Biochemist: What surface does this minibinder cover on histone chaperone ASF1 from Dracunculus medinensis?

Target: MSSAITVVDVIVHDNPAGFCDGFKLEVKYESAAFLEDGLEWDLVYVGSAESKKYDQVLASIVIGPVAKGRHQFMLEANSPDASKIPISDILEPTILLLIGSYQKEEFIRICWIVVNEYNDAKLREEPPAIPIIEKVYLILL

Starting binder: MKNIEFEFNQLLKSLKKDKEIKIIFEEFINAIEKNPDLSTYEAIKKVEDKLQKKYSDKKDKKIIKLFFRAYDPYYYDEQ

Structure prediction before any mutation:
């Protein structure tokens, strides 16, 4: 699968962040050609490793047409909705996916391991049965 | 196939303090590289099942699922 688009860098801003703070990703890419259609960018949080039904699309944007050369944009997305995540999975590691597509064909998939944990040592050692989301930090590795 | 090695090399570098995740990731990459024709759900599932058998811990099994989810999360819907 060949693409006229090369992703040069993705910079994660405000990492670590509070679970509820949202995401801010700076995407830098280069196009080898003029692209008449737009590039679709999707940010997906995997709520549970066990099932795709807990995937949350946190952002979905289209940017284009695309001139030949270098481009950048800031992808700002809402935080995951903890109420839609099984309680047993909220504090488990998961993944965040950035998926780039052109004309419905994926050209890149960037994955981060996401670590969810309390910043407070006592809460990490003795976590309550129901997570206190306001005290959970999200770390992109 | 996607450019998995580059995306997961960034991930691997960020995992420097978690030896178990790093070991599982290296085994995942090796499994993908040994099976260059992973174009069907059955082929991917067979590779995942084989890797899953090496681990009994629930956290390790979850991490394996995450790596295969990152590899092709939409594949299962087409079979």
């Amino acid at each position: 699968m060949s693409s006229a688009i090369t992703v040069v860098d993705v910079i994660v801003h405000d990492n670590p962040a509070g679970f509820c703070d949202g995401f801010k990703l700076e995407v830098k890419y280069e196009s080898a050609a003029f692209l008449e259609d737009g590039l679709e960018w999707d940010l997906v949080y995997v709520g549970s490793a066990e099932s795709k039904k807990y995937d949350q699309v946190l952002a979905s944007i289209v940017i284009g047409p695309v001139a030949k050369g270098r481009h950048q944009f800031m992808l700002e997305a809402n935080s995951p909705d903890a109420s839609k995540i099984p309680i047993s999975d909220i504090l488990e590691p998961t993944i965040l996916l950035l998926i780039g597509s052109y004309q419905k064909e994926e050209f890149i998939r960037i994955c981060w391991i996401v670590v969810n944990e309390y910043n407070d040592a006592k809460l990490r050692e003795e976590p309550p049965a129901i997570p206190i989301i306001e005290k959970v930090y999200l770390i992109l590795l | 196939m996607k450019n998995i090695e580059f995306e997961f090399n960034q991930l691997l570098k960020s995992l420097k303090k978690d030896k178990e995740i790093k070991i599982i990731f290296e085994e995942f990459i090796n499994a993908i590289e040994k099976n260059p024709d992973l174009s069907t759900y059955e082929a991917i599932k067979k590779v995942e099942d084989k890797l899953q058998k090496k681990y009994s811990d629930k956290k390790d099994k979850k991490i394996i699922k995450l790596f295969f989810r990152a590899y092709d999360p939409y594949y299962y819907d087409e079979q």

Structural biologist: It covers a largely hydrophobic patch of strands, including target Ile95, Cys111 and Ile113, bordered by charged residues. The binder's first and fourth helices lie against it. All structures and binding effects here come from computation, not from experiment.

Biochemist: What does P73T do, in the loop after the fourth helix?

Structural biologist: Predicted binding is essentially unchanged, so Pro73 stays. Proline rests against target Arg109, whereas threonine only grazes it, and binder Asp77 loses its salt bridge to target Lys52. Neither contact seems decisive here.

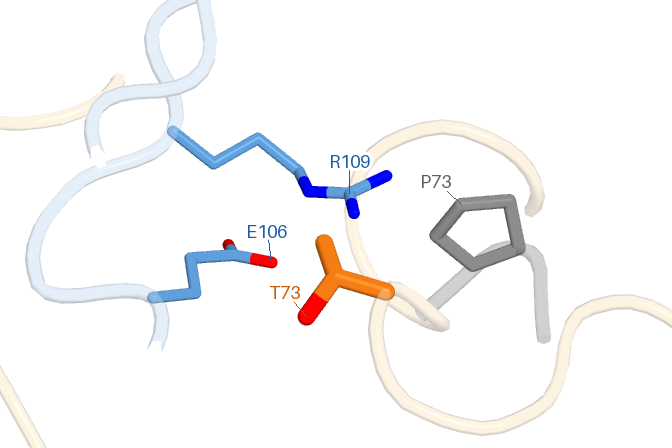
P73T near target Glu106 and Arg109, with the old side chain gray, the new one orange and target residues blue. In every panel, a dashed line is a polar contact in that particular model; some don't hold up in repeat predictions, and the text doesn't count them.

Biochemist: And A70V, in the fourth helix?

Structural biologist: That is a predicted gain and becomes the running best. Alanine touches only target Cys111. In a shifted pose, valine also reaches target Ile95 and Leu97, and its backbone hydrogen-bonds to Arg109. The branched side chain probably fills this hydrophobic patch better.

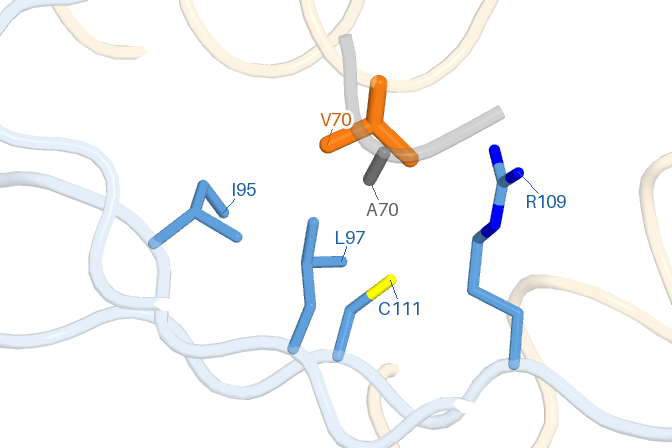
A70V with target Ile95, Leu97, Arg109 and Cys111.

Biochemist: What about L11M, I44L and K62R, in the first, third and fourth helices?

Structural biologist: Computed binding goes up sharply, and all three are carried forward. Met11 keeps leucine's packing on target Cys111 and Ile113, though not its backbone hydrogen bond. Arg62, like lysine, pairs with target Asp89, and neither residue at 44 has a lasting target contact. The pose shifts, letting binder Asn3 and Glu7 hydrogen-bond to the backbone of target Phe107 and Arg109, respectively. That may help, but no single mutation can take the credit.

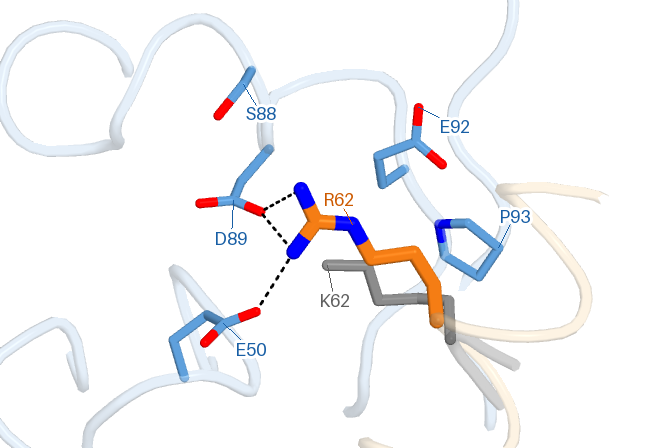
K62R with target Asp89, Glu92 and Pro93.

Biochemist: How do K65E and F67M in the fourth helix fare with Y74M in the following loop?

Structural biologist: They give a large predicted loss, with no reliable pose. In the running best, Lys65 forms a salt bridge with target Glu50, Phe67 lies against Ile113, and Tyr74 brushes Lys52. Placing glutamate beside Glu50 could cause repulsion, though that mutation is not isolated.

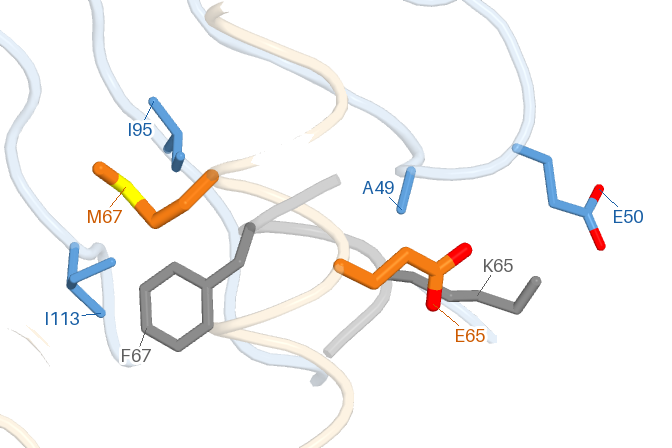
K65E and F67M with target Ala49, Glu50, Ile95 and Ile113.

Biochemist: Suppose E7R, in the first helix, is combined with R62K and L66R in the fourth?

Structural biologist: The variant is a far poorer predicted binder and cannot be placed with confidence. It gives up Glu7, which bonds to the backbone of target Arg109, and Leu66, which sits on target Ala49, Thr94 and Ile95. Burying a charge at 66 is plausibly costly, while lysine at 62 already pairs with target Asp89 in earlier designs.

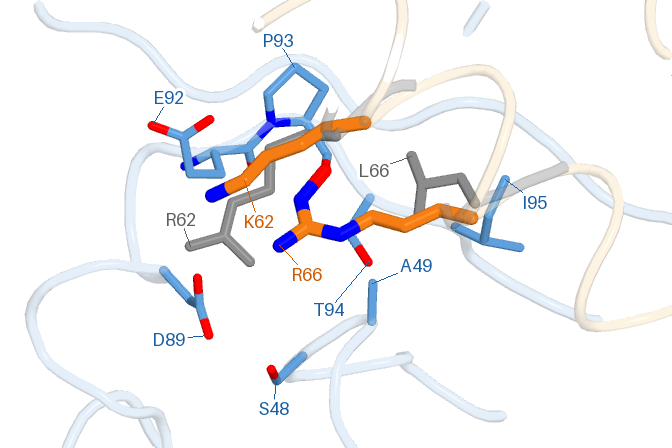
L66R and R62K with target Ala49, Asp89, Glu92 and Ile95.

Biochemist: And E7L and R62P, with the loop mutation K17E?

Structural biologist: These are predicted to destabilize the complex severely, leaving its arrangement uncertain. Leucine cannot make Glu7's side-chain hydrogen bond, and proline cannot replace Arg62's salt bridge to target Asp89. Lys17 has no persistent target contact to lose.

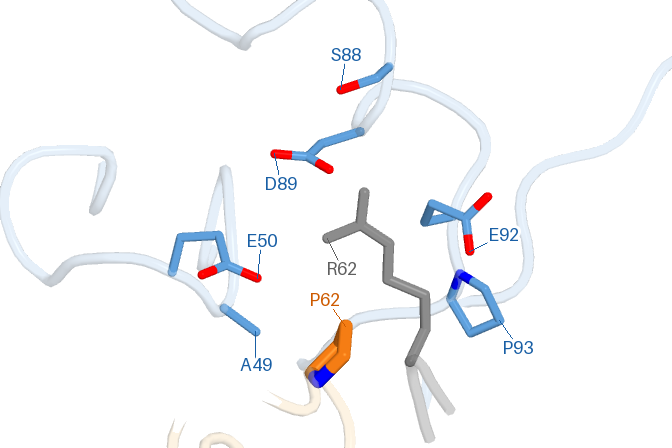
R62P with target Asp89, Glu92 and Pro93.

Biochemist: What happens with Q10P, in the first helix?

Structural biologist: Computed binding goes down steeply. Neither residue steadily touches the target, but proline lacks the backbone NH a helix needs and probably distorts this one. The pose moves: binder Asn3 and Glu5 make backbone bonds to the target strand, while Glu7 loses target Arg109 and Met11 loses Cys111.

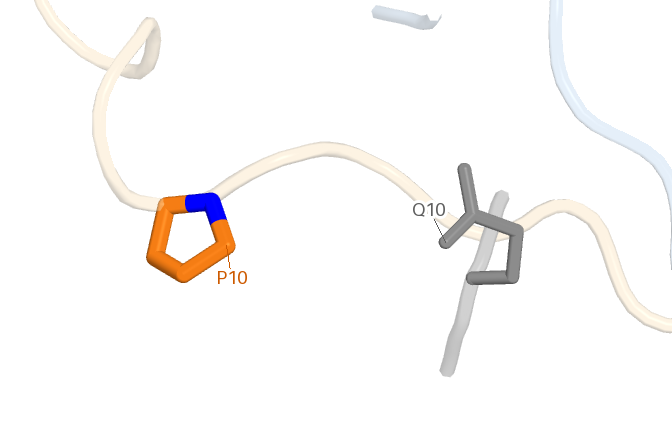
Q10P, with no target residue near enough to draw.

Biochemist: How about E7R with L66M?

Structural biologist: The pair brings a large predicted loss. Arg7 finds a salt bridge with target Glu106, but loses the backbone bond and puts positive charge near Arg109. Met66 keeps target Thr94 and Ile95, exchanging Ala49 for Pro93 and Ile113. Binder Asn3 also releases target Phe107, so a loosened first helix may be responsible.

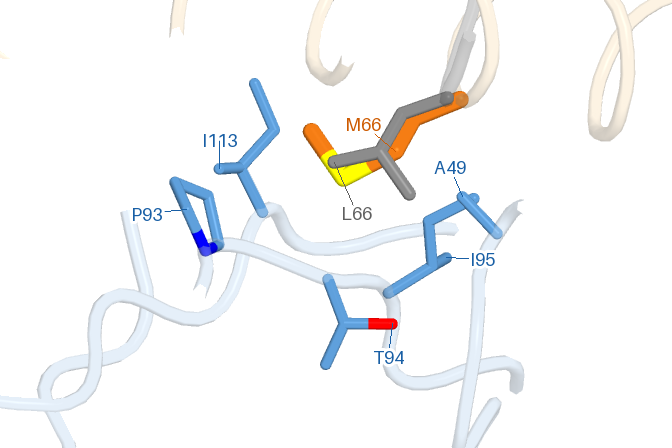
L66M with target Ala49, Pro93, Thr94, Ile95 and Ile113.

Biochemist: What of P73E and Y76R, both in the loop after the fourth helix?

Structural biologist: They make a much poorer predicted binder. Neither original residue holds a steady target contact in the running best. Glu73 gains a salt bridge to target Arg109, while Arg76 approaches the similarly charged Lys52. Repulsion may outweigh the new pairing, or losing proline may loosen the loop.

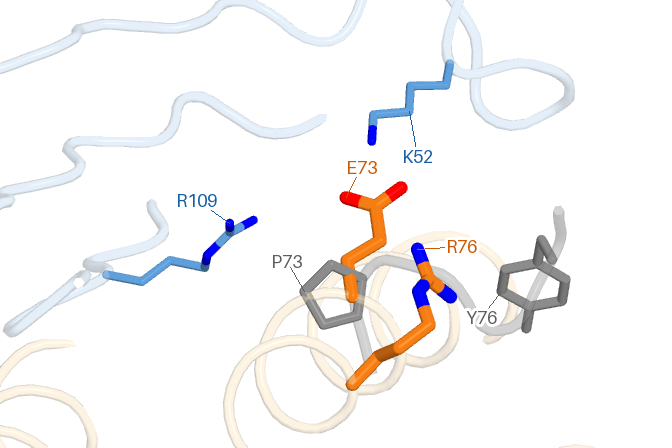
Y76R and P73E with target Lys52 and Arg109.

Biochemist: And N3L and E7W in the first helix, together with K17Y?

Structural biologist: Computed binding falls a long way. Leu3 still touches target Ile108 but cannot make asparagine's bond to Phe107. Trp7 loses glutamate's hold on the target, and position 17 stays out of contact. As the pose shifts, binder Met11 leaves target Cys111 and Ile113. Hydrophobic bulk seems a poor substitute for these polar anchors.

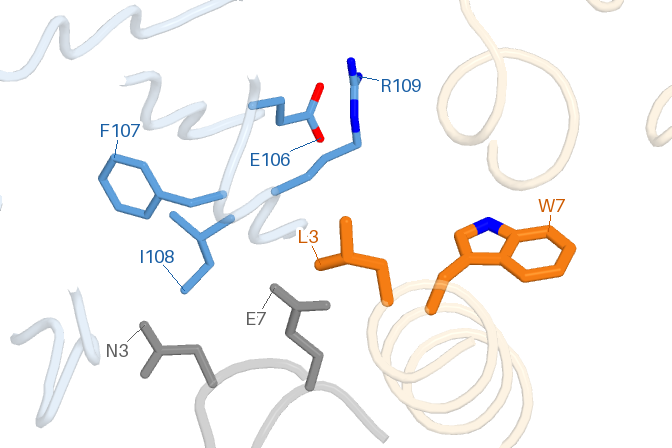
N3L and E7W with target Phe107, Ile108 and Arg109.

Biochemist: What does I63F, in the fourth helix, do alongside Y74F?

Structural biologist: The pair is predicted to stabilize the complex and joins the running best. Isoleucine touches target Pro93; the larger Phe63 spans Pro93 and Ile113. Phe74, like tyrosine, merely skims target Lys52. Binder Leu15 now meets target Ile113 as Ile21 and Phe67 leave it, and binder Gln10 and Ser14 gain hydrogen bonds to the backbone of target Leu141 and Ile113, respectively. Better packing at 63 is a plausible cause, though the mutations are not separated.

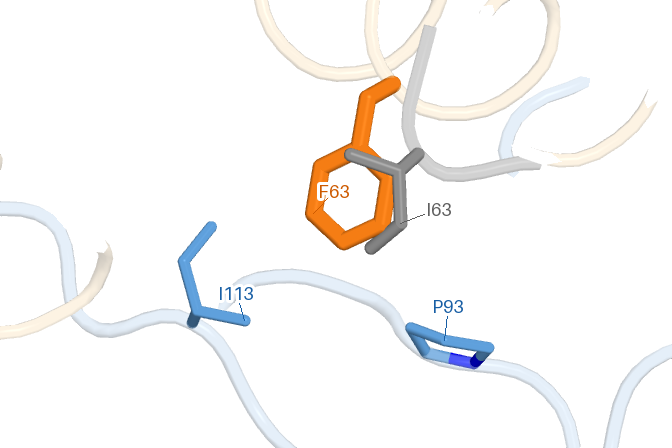
I63F with target Pro93 and Ile113.

Biochemist: How does P73T behave in this background?

Structural biologist: Here it is a large predicted loss. Proline lightly touches target Lys52 and Arg109, threonine only Arg109. Binder Val70 gains target Leu97, while Ser14 loses its bond to Ile113. These small changes do not readily explain why a previously neutral mutation now costs so much.

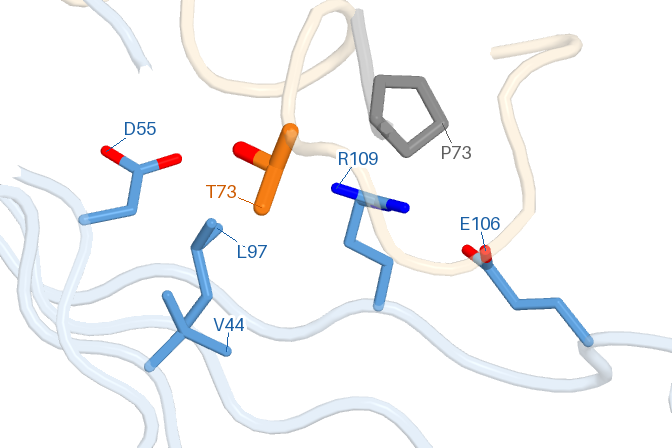
P73T with target Asp55, Leu97 and Arg109.

Biochemist: And P73T combined with Q10P?

Structural biologist: Computed binding drops sharply. Thr73 reaches target Leu97 and makes a backbone bond to Arg109, but Pro10 abandons glutamine's contacts with target Ile110, Trp112 and Leu141. The pose changes, and binder Asn3 loses its bonds to target Ile5, Val7 and Phe107, consistent with a disturbed first helix.

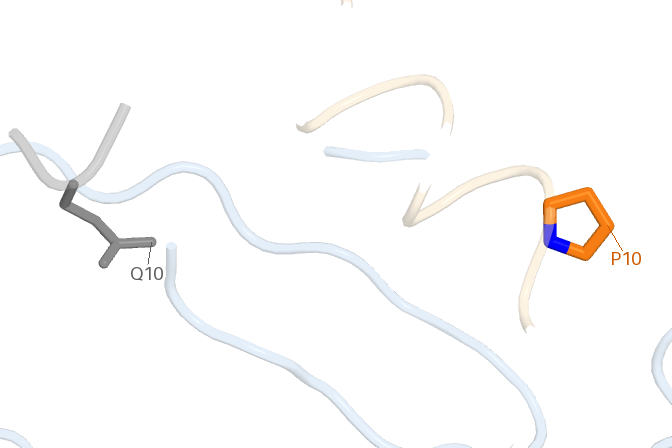
Q10P, with no target residue within drawing range.

Biochemist: What about E7M alone?

Structural biologist: It is predicted to destabilize the complex greatly. Methionine preserves the packing on target Ile108 and Arg109 but not the hydrogen bond, and binder Gln10 loses target Trp112 and Leu141. That suggests glutamate's polar tip helps position the helix.

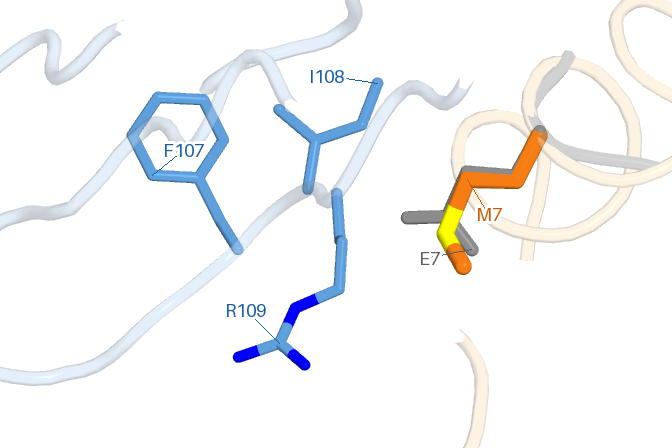
E7M with target Phe107, Ile108 and Arg109.

Biochemist: And the polar substitution E7N?

Structural biologist: The predicted loss is also large. Asparagine lies against target Ile110 and Cys111 instead, without the bond to Arg109, and binder Asn3 lets go of target Ile5 and Val7. Polarity alone seems insufficient; glutamate's length and charge may both matter.

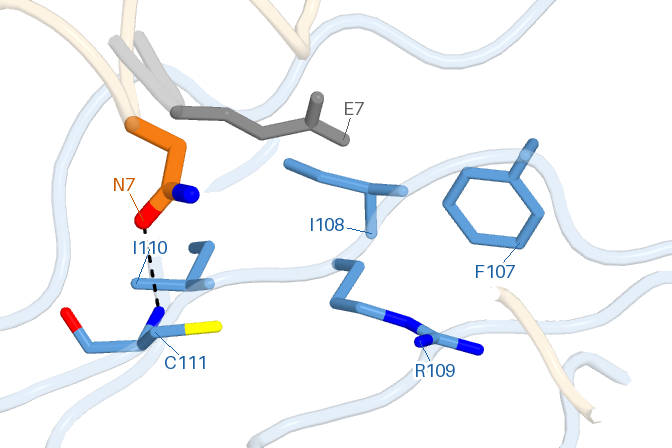
E7N with target Ile108, Arg109, Ile110 and Cys111.

Biochemist: What does Q10P do by itself on this running best?

Structural biologist: It gives a far poorer predicted binder. Gln10's packing and its bond to target Leu141 disappear, the pose shifts, and binder Asn3 and Phe6 lose target Val7. Proline is costly whether or not Gln10 touches the target, which points to helix distortion.

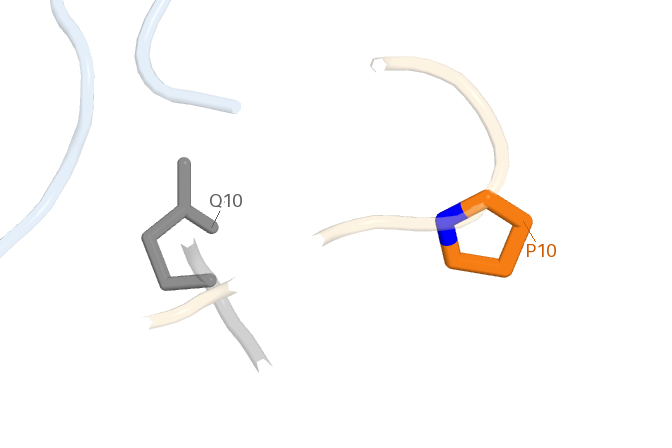
Q10P, shown without target residues because none is close enough.

Biochemist: How does Y75R fare, in the loop after the fourth helix?

Structural biologist: Computed binding goes down, though less drastically. Tyrosine just brushes target Val57, whereas arginine lies against target Arg109, where like charges probably repel. Despite some new packing elsewhere, binder Gln10 and Ser14 lose hydrogen bonds, and Asp72 loses its salt bridge to target Lys52.

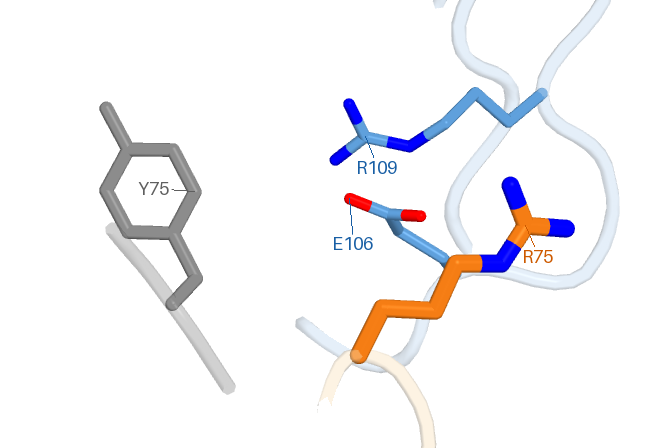
Y75R with target Glu106 and Arg109.

Biochemist: And N3S with R69A, in the first and fourth helices?

Structural biologist: The result is a large predicted loss and no trustworthy pose. In the running best, Asn3 bonds to the backbone of target Ile5, Val7 and Phe107, and Arg69 pairs with target Asp55. Serine is probably too short for that network, and alanine has no charge. Either change could be responsible.

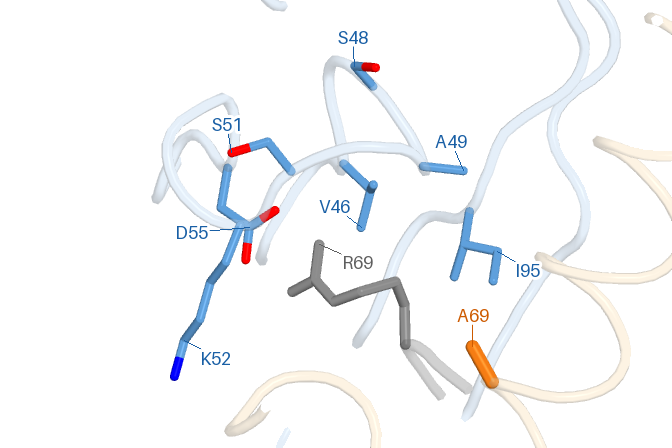
R69A with target Lys52, Asp55 and Ile95.

Biochemist: What about F6V, E7D and Q10S, along the first helix?

Structural biologist: Together they are predicted to destabilize the complex strongly. Phe6 covers target Val7 through Val10 and Ile110, whereas valine only skirts Arg109 and Cys111. Asp7 bonds to target Arg109 through its own backbone instead of its side chain, and Ser10 has no lasting contact. The pose shifts and binder Asn3 loses its network. The shorter side chains probably cannot hold the helix in place.

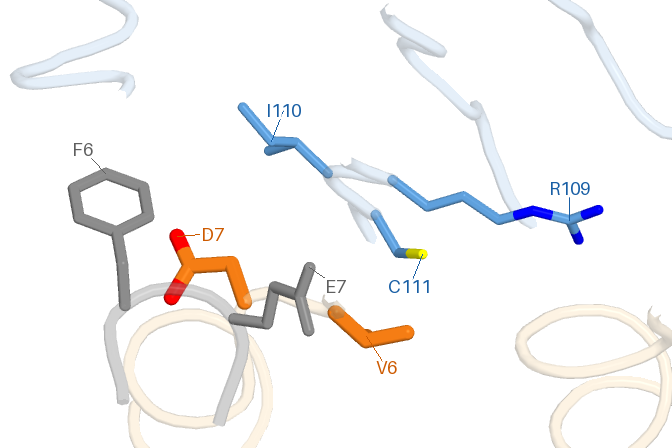
F6V and E7D with target Arg109, Ile110 and Cys111.

Biochemist: Which design is best overall?

Structural biologist: The one carrying L11M, I44L, K62R, I63F, A70V and Y74F. It is a far better predicted binder than the start, with a confidently modelled interface.

Final binder: MKNIEFEFNQMLKSLKKDKEIKIIFEEFINAIEKNPDLSTYEALKKVEDKLQKKYSDKKDKRFIKLFFRVYDPFYYDEQ

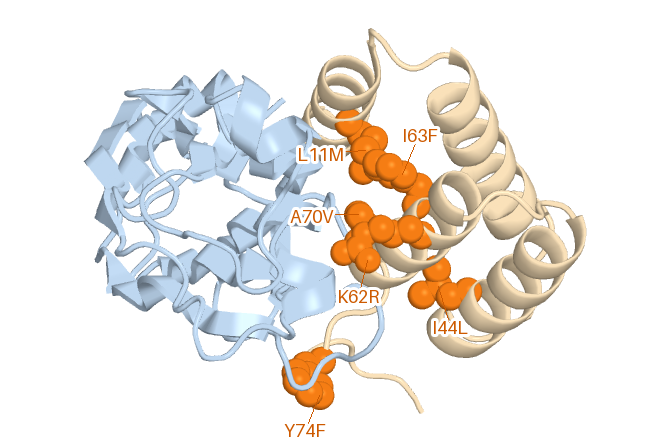
The final complex, with the target pale blue, the binder pale orange and side chains that differ from the start as orange spheres.

Biochemist: So what does this target want from a binder?

Structural biologist: The predictions favor an intact first helix whose Asn3, Glu7, Gln10 and Ser14 hydrogen-bond to the target's backbone, with Glu7 the most directly supported. They favor hydrophobic side chains between these anchors and along the fourth helix: Phe6 on target Val7 through Val10, and Met11, Phe63, Leu66 and Val70 across target Pro93, Ile95, Cys111 and Ile113. At the rim, binder Arg62, Lys65, Arg69 and Asp72 complement target Asp89, Glu50, Asp55 and Lys52, respectively, although none is tested alone.

They disfavor proline at binder position 10, every tested replacement of Glu7, and new positive charge near target Arg109 or Lys52. Binder Pro73 is safest retained, since the effect of replacing it depends on the rest of the design.